A phenylalanine set between a methionine and a leucine forms a greasy patch on the target, glutathione S-transferase from Euplotes crassus. The binder is a 65-residue, three-helix minibinder. Every structure and outcome described here is computed rather than measured.

Target: MSLIFWHDPISEPSRTVYYVIKKLGIEHELKQVAIVKDTRTEEFKKDVNPAGLIPVIKHDDQFIYESSTIIRYLLDAFDPEEVLLPRTDLKERAKVDYWLSWRNTTYRPASDTAIMKMIVNPMFLGADKPSEEECKALVKATQDELAVIEAAVTDKPYLAGDHLTIADVYLYNEILEGHHLFKLELDGKVKEWFDRVNEDEIVKELTDVLLEILASM

Starting binder: MSSLEEFAKAIREYLIEDGGLSPNDELTESELQDFIAEAFIEAEEEGISNEKYFYIAAFIFSRKQ

The two are predicted to dock like this:
């Protein structure tokens, strides 16, 4: 069996896939690529992913796209213990799956709007930067979504219960990006949870690689 | 003008003048990434690119997929 993984350590969804690969000890060929520079070429789109995006895996002869799909695939195929993502207990699975969906439907609309208006449009399209007041409102819209996380981790140590699941790693990486991109604040129970997830050896390793890259910028 | 400012200016000029875009144009993020990738090639050929700028763009778009 063969597994090829296209990865950029700066990519939060790619770090979550790499967490799973490392946690399960999956033998793989690592193909490190640069987001935008390498992934938007005609060669990459033709040979790897027509969408021009990472992460991507190729398992034997099949390409698999989308981080949440890749994560579910690898855990269902290679984790007999079912700890990171339950597959036989549907109620416990739903607790984990909720957070993967919540990221896409609730967290991302606010954070994407903030990044587009505060960073992308001024930098690449020549738009005026938003006022300080508008920037605060854009960040607050994302900041307020963390109340859902705070509620979940007030009475338990992790998002889905008493032990770490892939939901924690996925949201940890997302919030790490928001903290560094637009100064998303971490305090209270959310910060305690965030720091607890970072104590995982693999999470810390992958985070430290990112922080080293950011320090060099 | 700093080299970062020159690079950002060159990308904006490429997107507006050669790409036919204005600040009010509606682009998908996919289309924007394609234009930025083309602008990186142009800037590199003109000797005004820097490895840092690739990291900045990669980080801004790092949450995709």

That phenylalanine is target F124, initially touched by all three binder helices. Each design makes its swaps in the current lead, beginning with the starting binder.

## Design 1

For binding, is L32R with R63Q an upgrade or a downgrade?

Prediction: A downgrade, with no reliable pose. Binder L32, in helix 2, only grazes the target, whereas tail residue R63 forms salt bridges with target D112 and E174. Losing that charge is a plausible cause, though neither swap is tested alone.

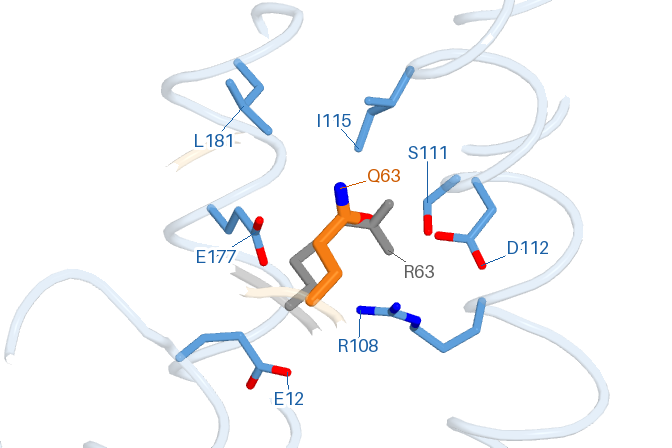
R63Q near target D112 and E177, with the old side chain gray, the new one orange and target residues blue. Only one of the repeated predictions is pictured each time, with dashes for its possible hydrogen bonds; the discussion ignores those that don't recur across predictions.

## Design 2

How does F61Q fare against the current lead?

Prediction: It fares worse. Binder F61, in helix 3, rests against target V36 and V120. The variant cannot be placed with confidence, but a polar amide probably suits these valines poorly.

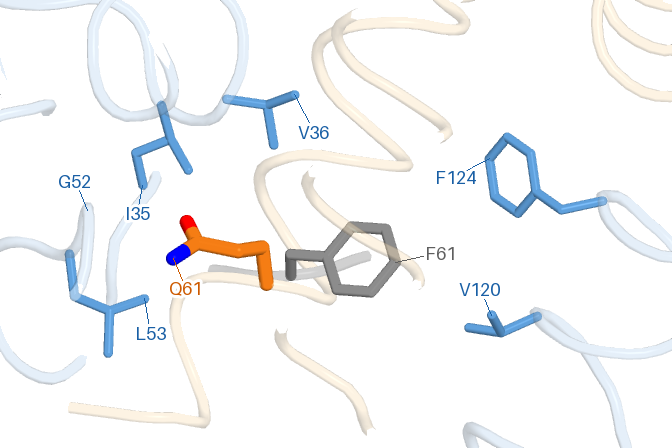
F61Q near target V36, V120 and F124.

## Design 3

Would L15P loosen the binder's hold?

Prediction: No, the hold is about unchanged, and the swap is not kept. This helix 1 position loses contact with target F124, while binder L32 reaches F124 and binder I36 meets target V36, perhaps compensating.

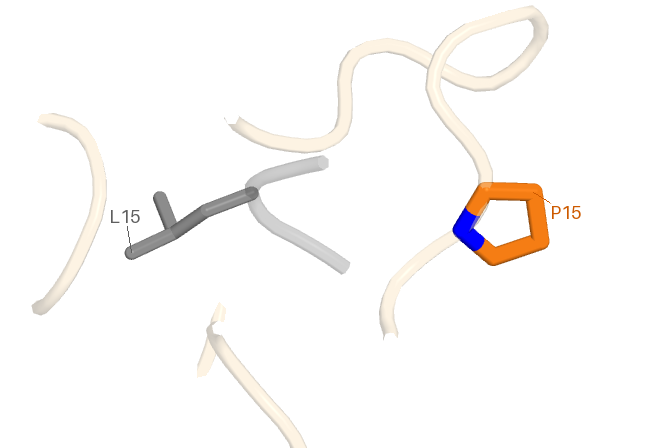
L15P, with the old binder laid onto the new pose and no target residue close enough to draw.

## Design 4

Is the effect of A58G on affinity positive, negative or null?

Prediction: Strongly negative, leaving the pose uncertain. Binder A58, in helix 3, touches target I35. Glycine removes its methyl group and makes the backbone more flexible, either of which may be costly in this particular sequence.

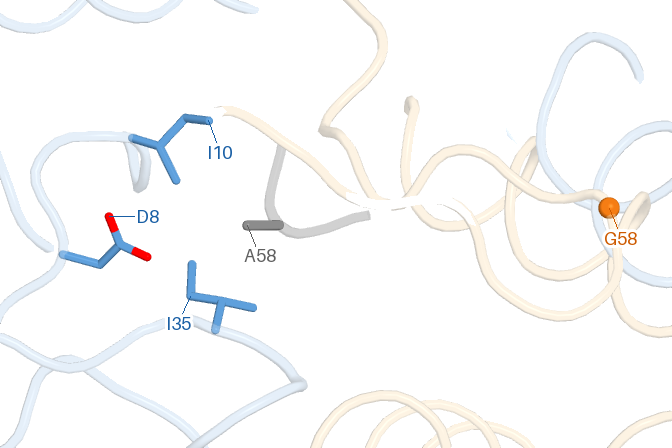
A58G laid onto the earlier pose, near target D8, I10 and I35.

## Design 5

Is Y55R with Q65N likely to gain or lose affinity?

Prediction: Likely to gain, making this the current lead. In helix 3, R55 retains the tyrosine's contact with target M217, touches target I10 and forms a salt bridge with target D8. At the tail, the shorter N65 trades hydrogen bonds to target N49, E66 and S67 for one to target R103. Binder E51 also pairs with target K37. The new charge pairs may help, but the swaps share the credit.

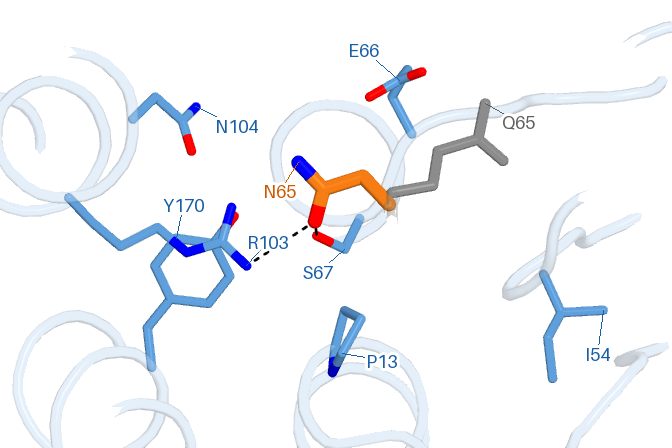
Q65N near target E66, S67 and R103.

## Design 6

Does A37I with E44N favour or disfavour binding?

Prediction: It disfavours binding. In helix 2, binder position 37 shifts from target R40 to V36 and K37, while binder position 44 has no consistent contact before or after. Binder R55 loses target M217 and binder N65 loses packing against target E66, so the added bulk may nudge the binder aside.

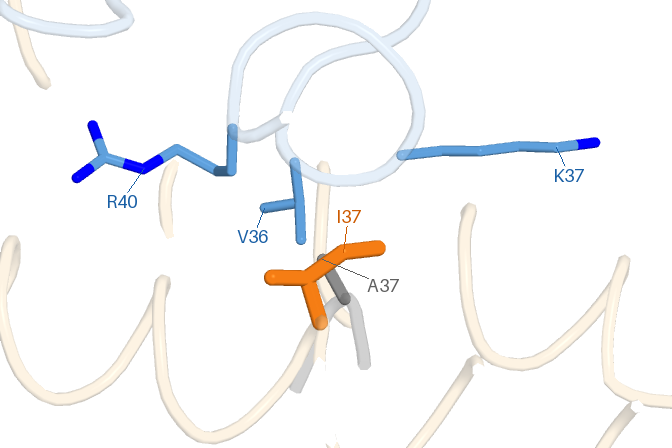
A37I near target V36, K37 and R40.

## Design 7

For binding, is A57T with A58G an upgrade or a downgrade?

Prediction: An upgrade, and both swaps carry forward. In helix 3, position 57 still only brushes target F124, and G58 retains little contact with target I35. Elsewhere, binder E5, A8 and L32 gain target K129, M123 and F124, respectively. Since A58G alone does much worse in the starting binder, T57 or the swaps from design 5 may alter its effect. The local contacts do not explain the gain.

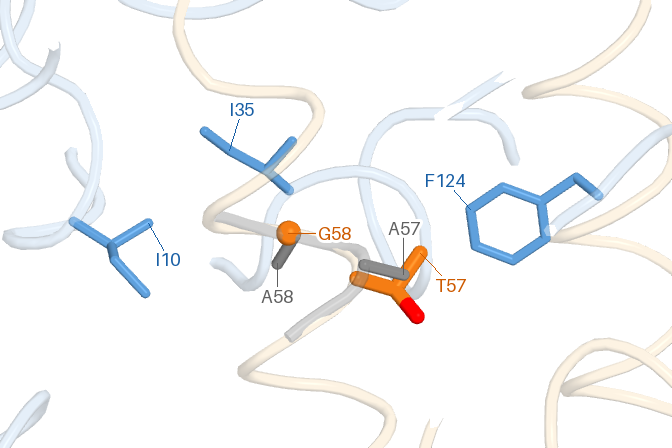
A57T and A58G near target I10, I35 and F124.

## Design 8

How does R55Q with S62D fare against the current lead?

Prediction: It fares far worse. Binder position 55 gives up its salt bridge with target D8 and touches target M217 instead. In the tail, S62 hydrogen-bonds to target E12 and E177. Aspartate makes other hydrogen bonds but brings a negative charge close to both glutamates, suggesting repulsion.

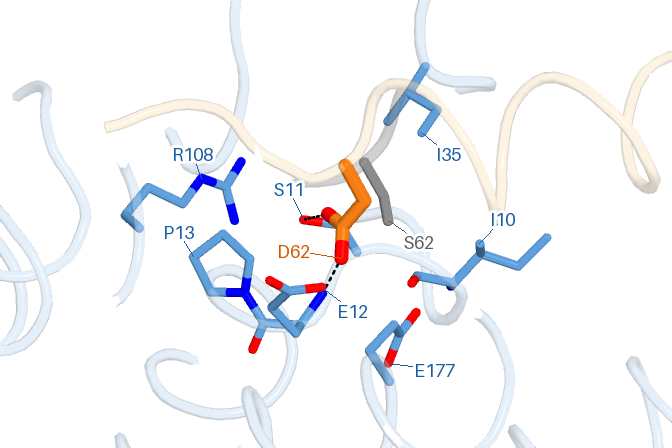
S62D near target S11, E12, R108 and E177.

## Design 9

Would Y53F loosen the binder's hold?

Prediction: No, it tightens it greatly and becomes the current lead. In helix 3, Y53 has no consistent contact, whereas F53 settles against target M123 and F124. Dropping the hydroxyl probably lets the ring enter this greasy patch. Binder L15 also gains target F124, and binder I16 and L21 reach target L125, although a few other contacts lapse.

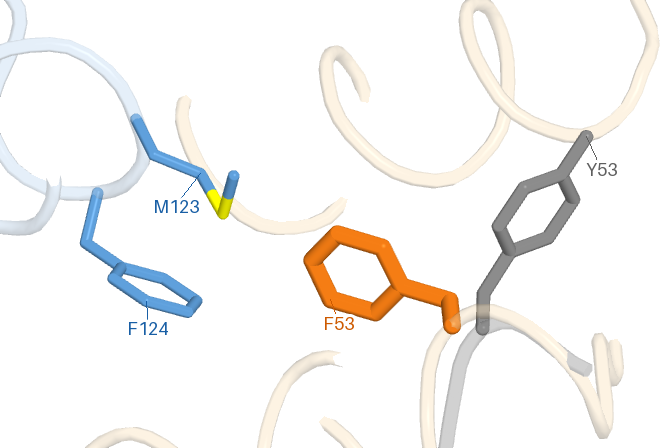
Y53F beside target M123 and F124.

## Design 10

Is the effect of I60L on affinity positive, negative or null?

Prediction: Roughly null, so I60 stays. Either side chain at this helix 3 position meets target I119 and M123. Leucine adds target V120 while binder F61 loses target F124, apparently an even trade.

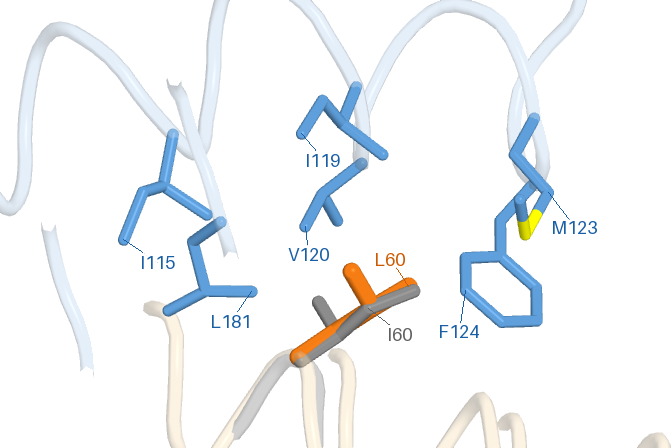
I60L near target I119, V120 and M123.

## Design 11

Is S62D alone likely to gain or lose affinity?

Prediction: Likely to lose a great deal, with no dependable pose. Binder S62 hydrogen-bonds to target E177 and the backbone of target I10. A charged aspartate side chain cannot donate such bonds and probably repels E177. This swap could account for much of the loss in design 8.

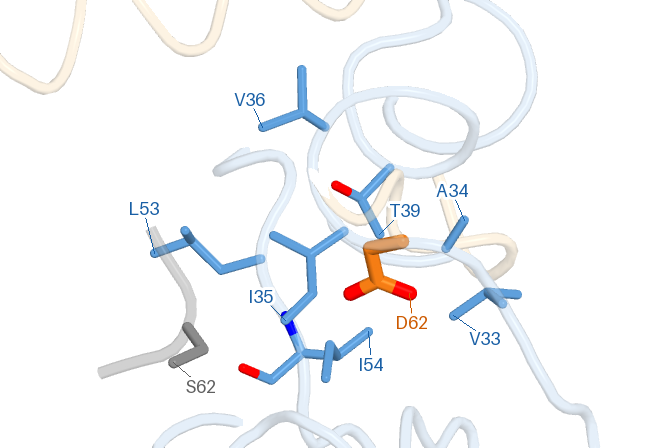
S62D laid onto the earlier pose, near target I35, V36 and L53.

## Design 12

Does S22E with R55W favour or disfavour binding?

Prediction: It disfavours binding. Binder loop position 22 only skims target L125 either way. W55 keeps target M217 and adds target I213, but binder R63 loses target E12 and L181. The large ring may disturb the tail, though the swaps cannot be separated. R55 no longer pairs with target D8 in the current lead, so that bridge is no explanation.

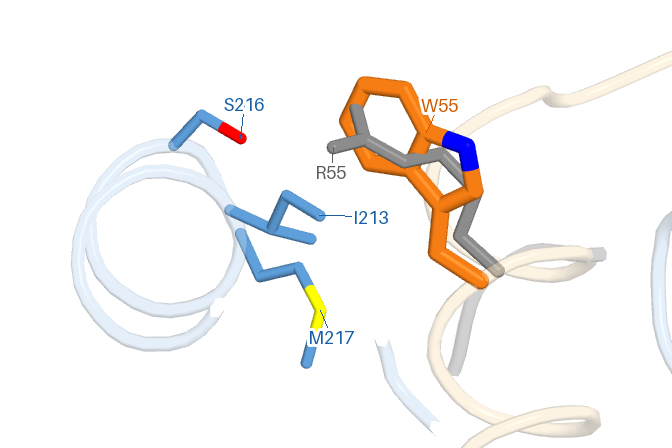
R55W near target I213, S216 and M217.

## Design 13

For binding, is P23S with S62D an upgrade or a downgrade?

Prediction: A large downgrade, and the pose is unresolved. Binder loop residue P23 lies against target L125 and A127, while binder S62 bonds to target I10 and E177. S62D is very harmful alone, so the part played by P23S is unknown.

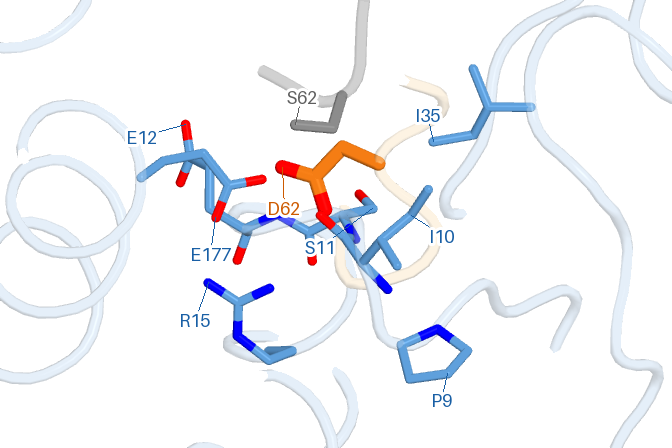
S62D laid onto the earlier pose, near target I10, E12 and E177.

## Design 14

How does F61L fare against the current lead?

Prediction: It fares worse. Binder F61 spans target V36, V120 and F124, while leucine reaches only V36. Together with F61Q, this suggests that the ring's reach matters as well as its greasiness.

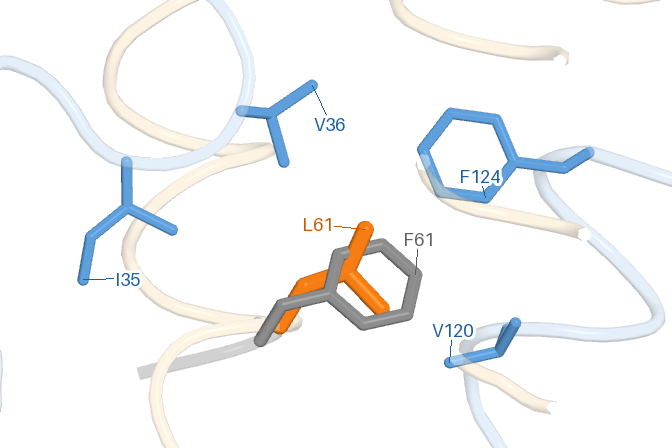
F61L near target V36, V120 and F124.

## Design 15

Would L15M with A37S loosen the binder's hold?

Prediction: Yes, it loosens. Binder positions 15 and 37 keep their respective contacts with target F124 and R40, yet binder I16, L21 and P23 all lose target L125, which binder R12 picks up. That thinner packing may explain the drop, with neither swap singled out.

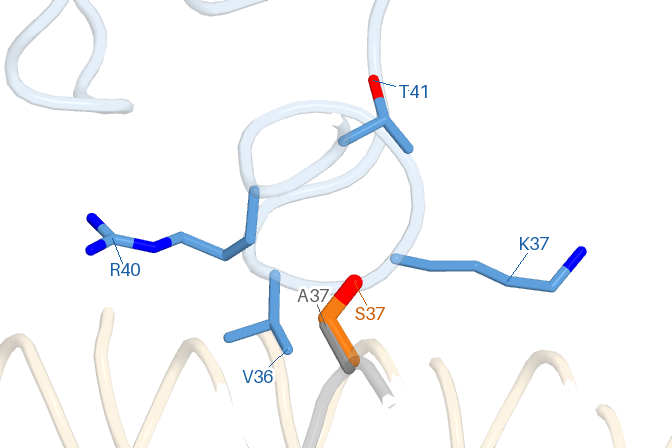
A37S near target V36, K37 and R40.

## What the predictions favour

Design 9 is the best overall. It carries Y53F, Y55R, A57T, A58G and Q65N, and is predicted to bind far better than the start, with a confidently modelled interface.

Final binder: MSSLEEFAKAIREYLIEDGGLSPNDELTESELQDFIAEAFIEAEEEGISNEKFFRITGFIFSRKN

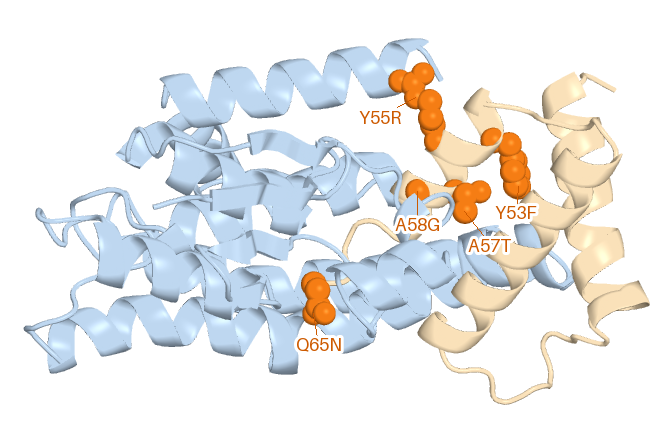
The final complex, with the target pale blue, the binder pale orange and side chains changed from the start as orange spheres.

The predictions favour hydrophobic cover over target M123, F124 and L125, supplied by binder F53, helix 1 and the following loop. They prefer phenylalanine at binder position 61 and accept isoleucine or leucine at 60. Binder R55 with N65, and T57 with G58, are supported only as pairs.

At the polar parts of the site, the favoured model keeps binder D34 against target R40 and K45, a small neutral hydrogen-bond donor at binder position 62, and arginine at 63 facing target D112 and E174. The predictions argue against shrinking binder F61, introducing G58 alone into the starting binder and, most consistently, placing aspartate at binder position 62 beside the target's glutamates.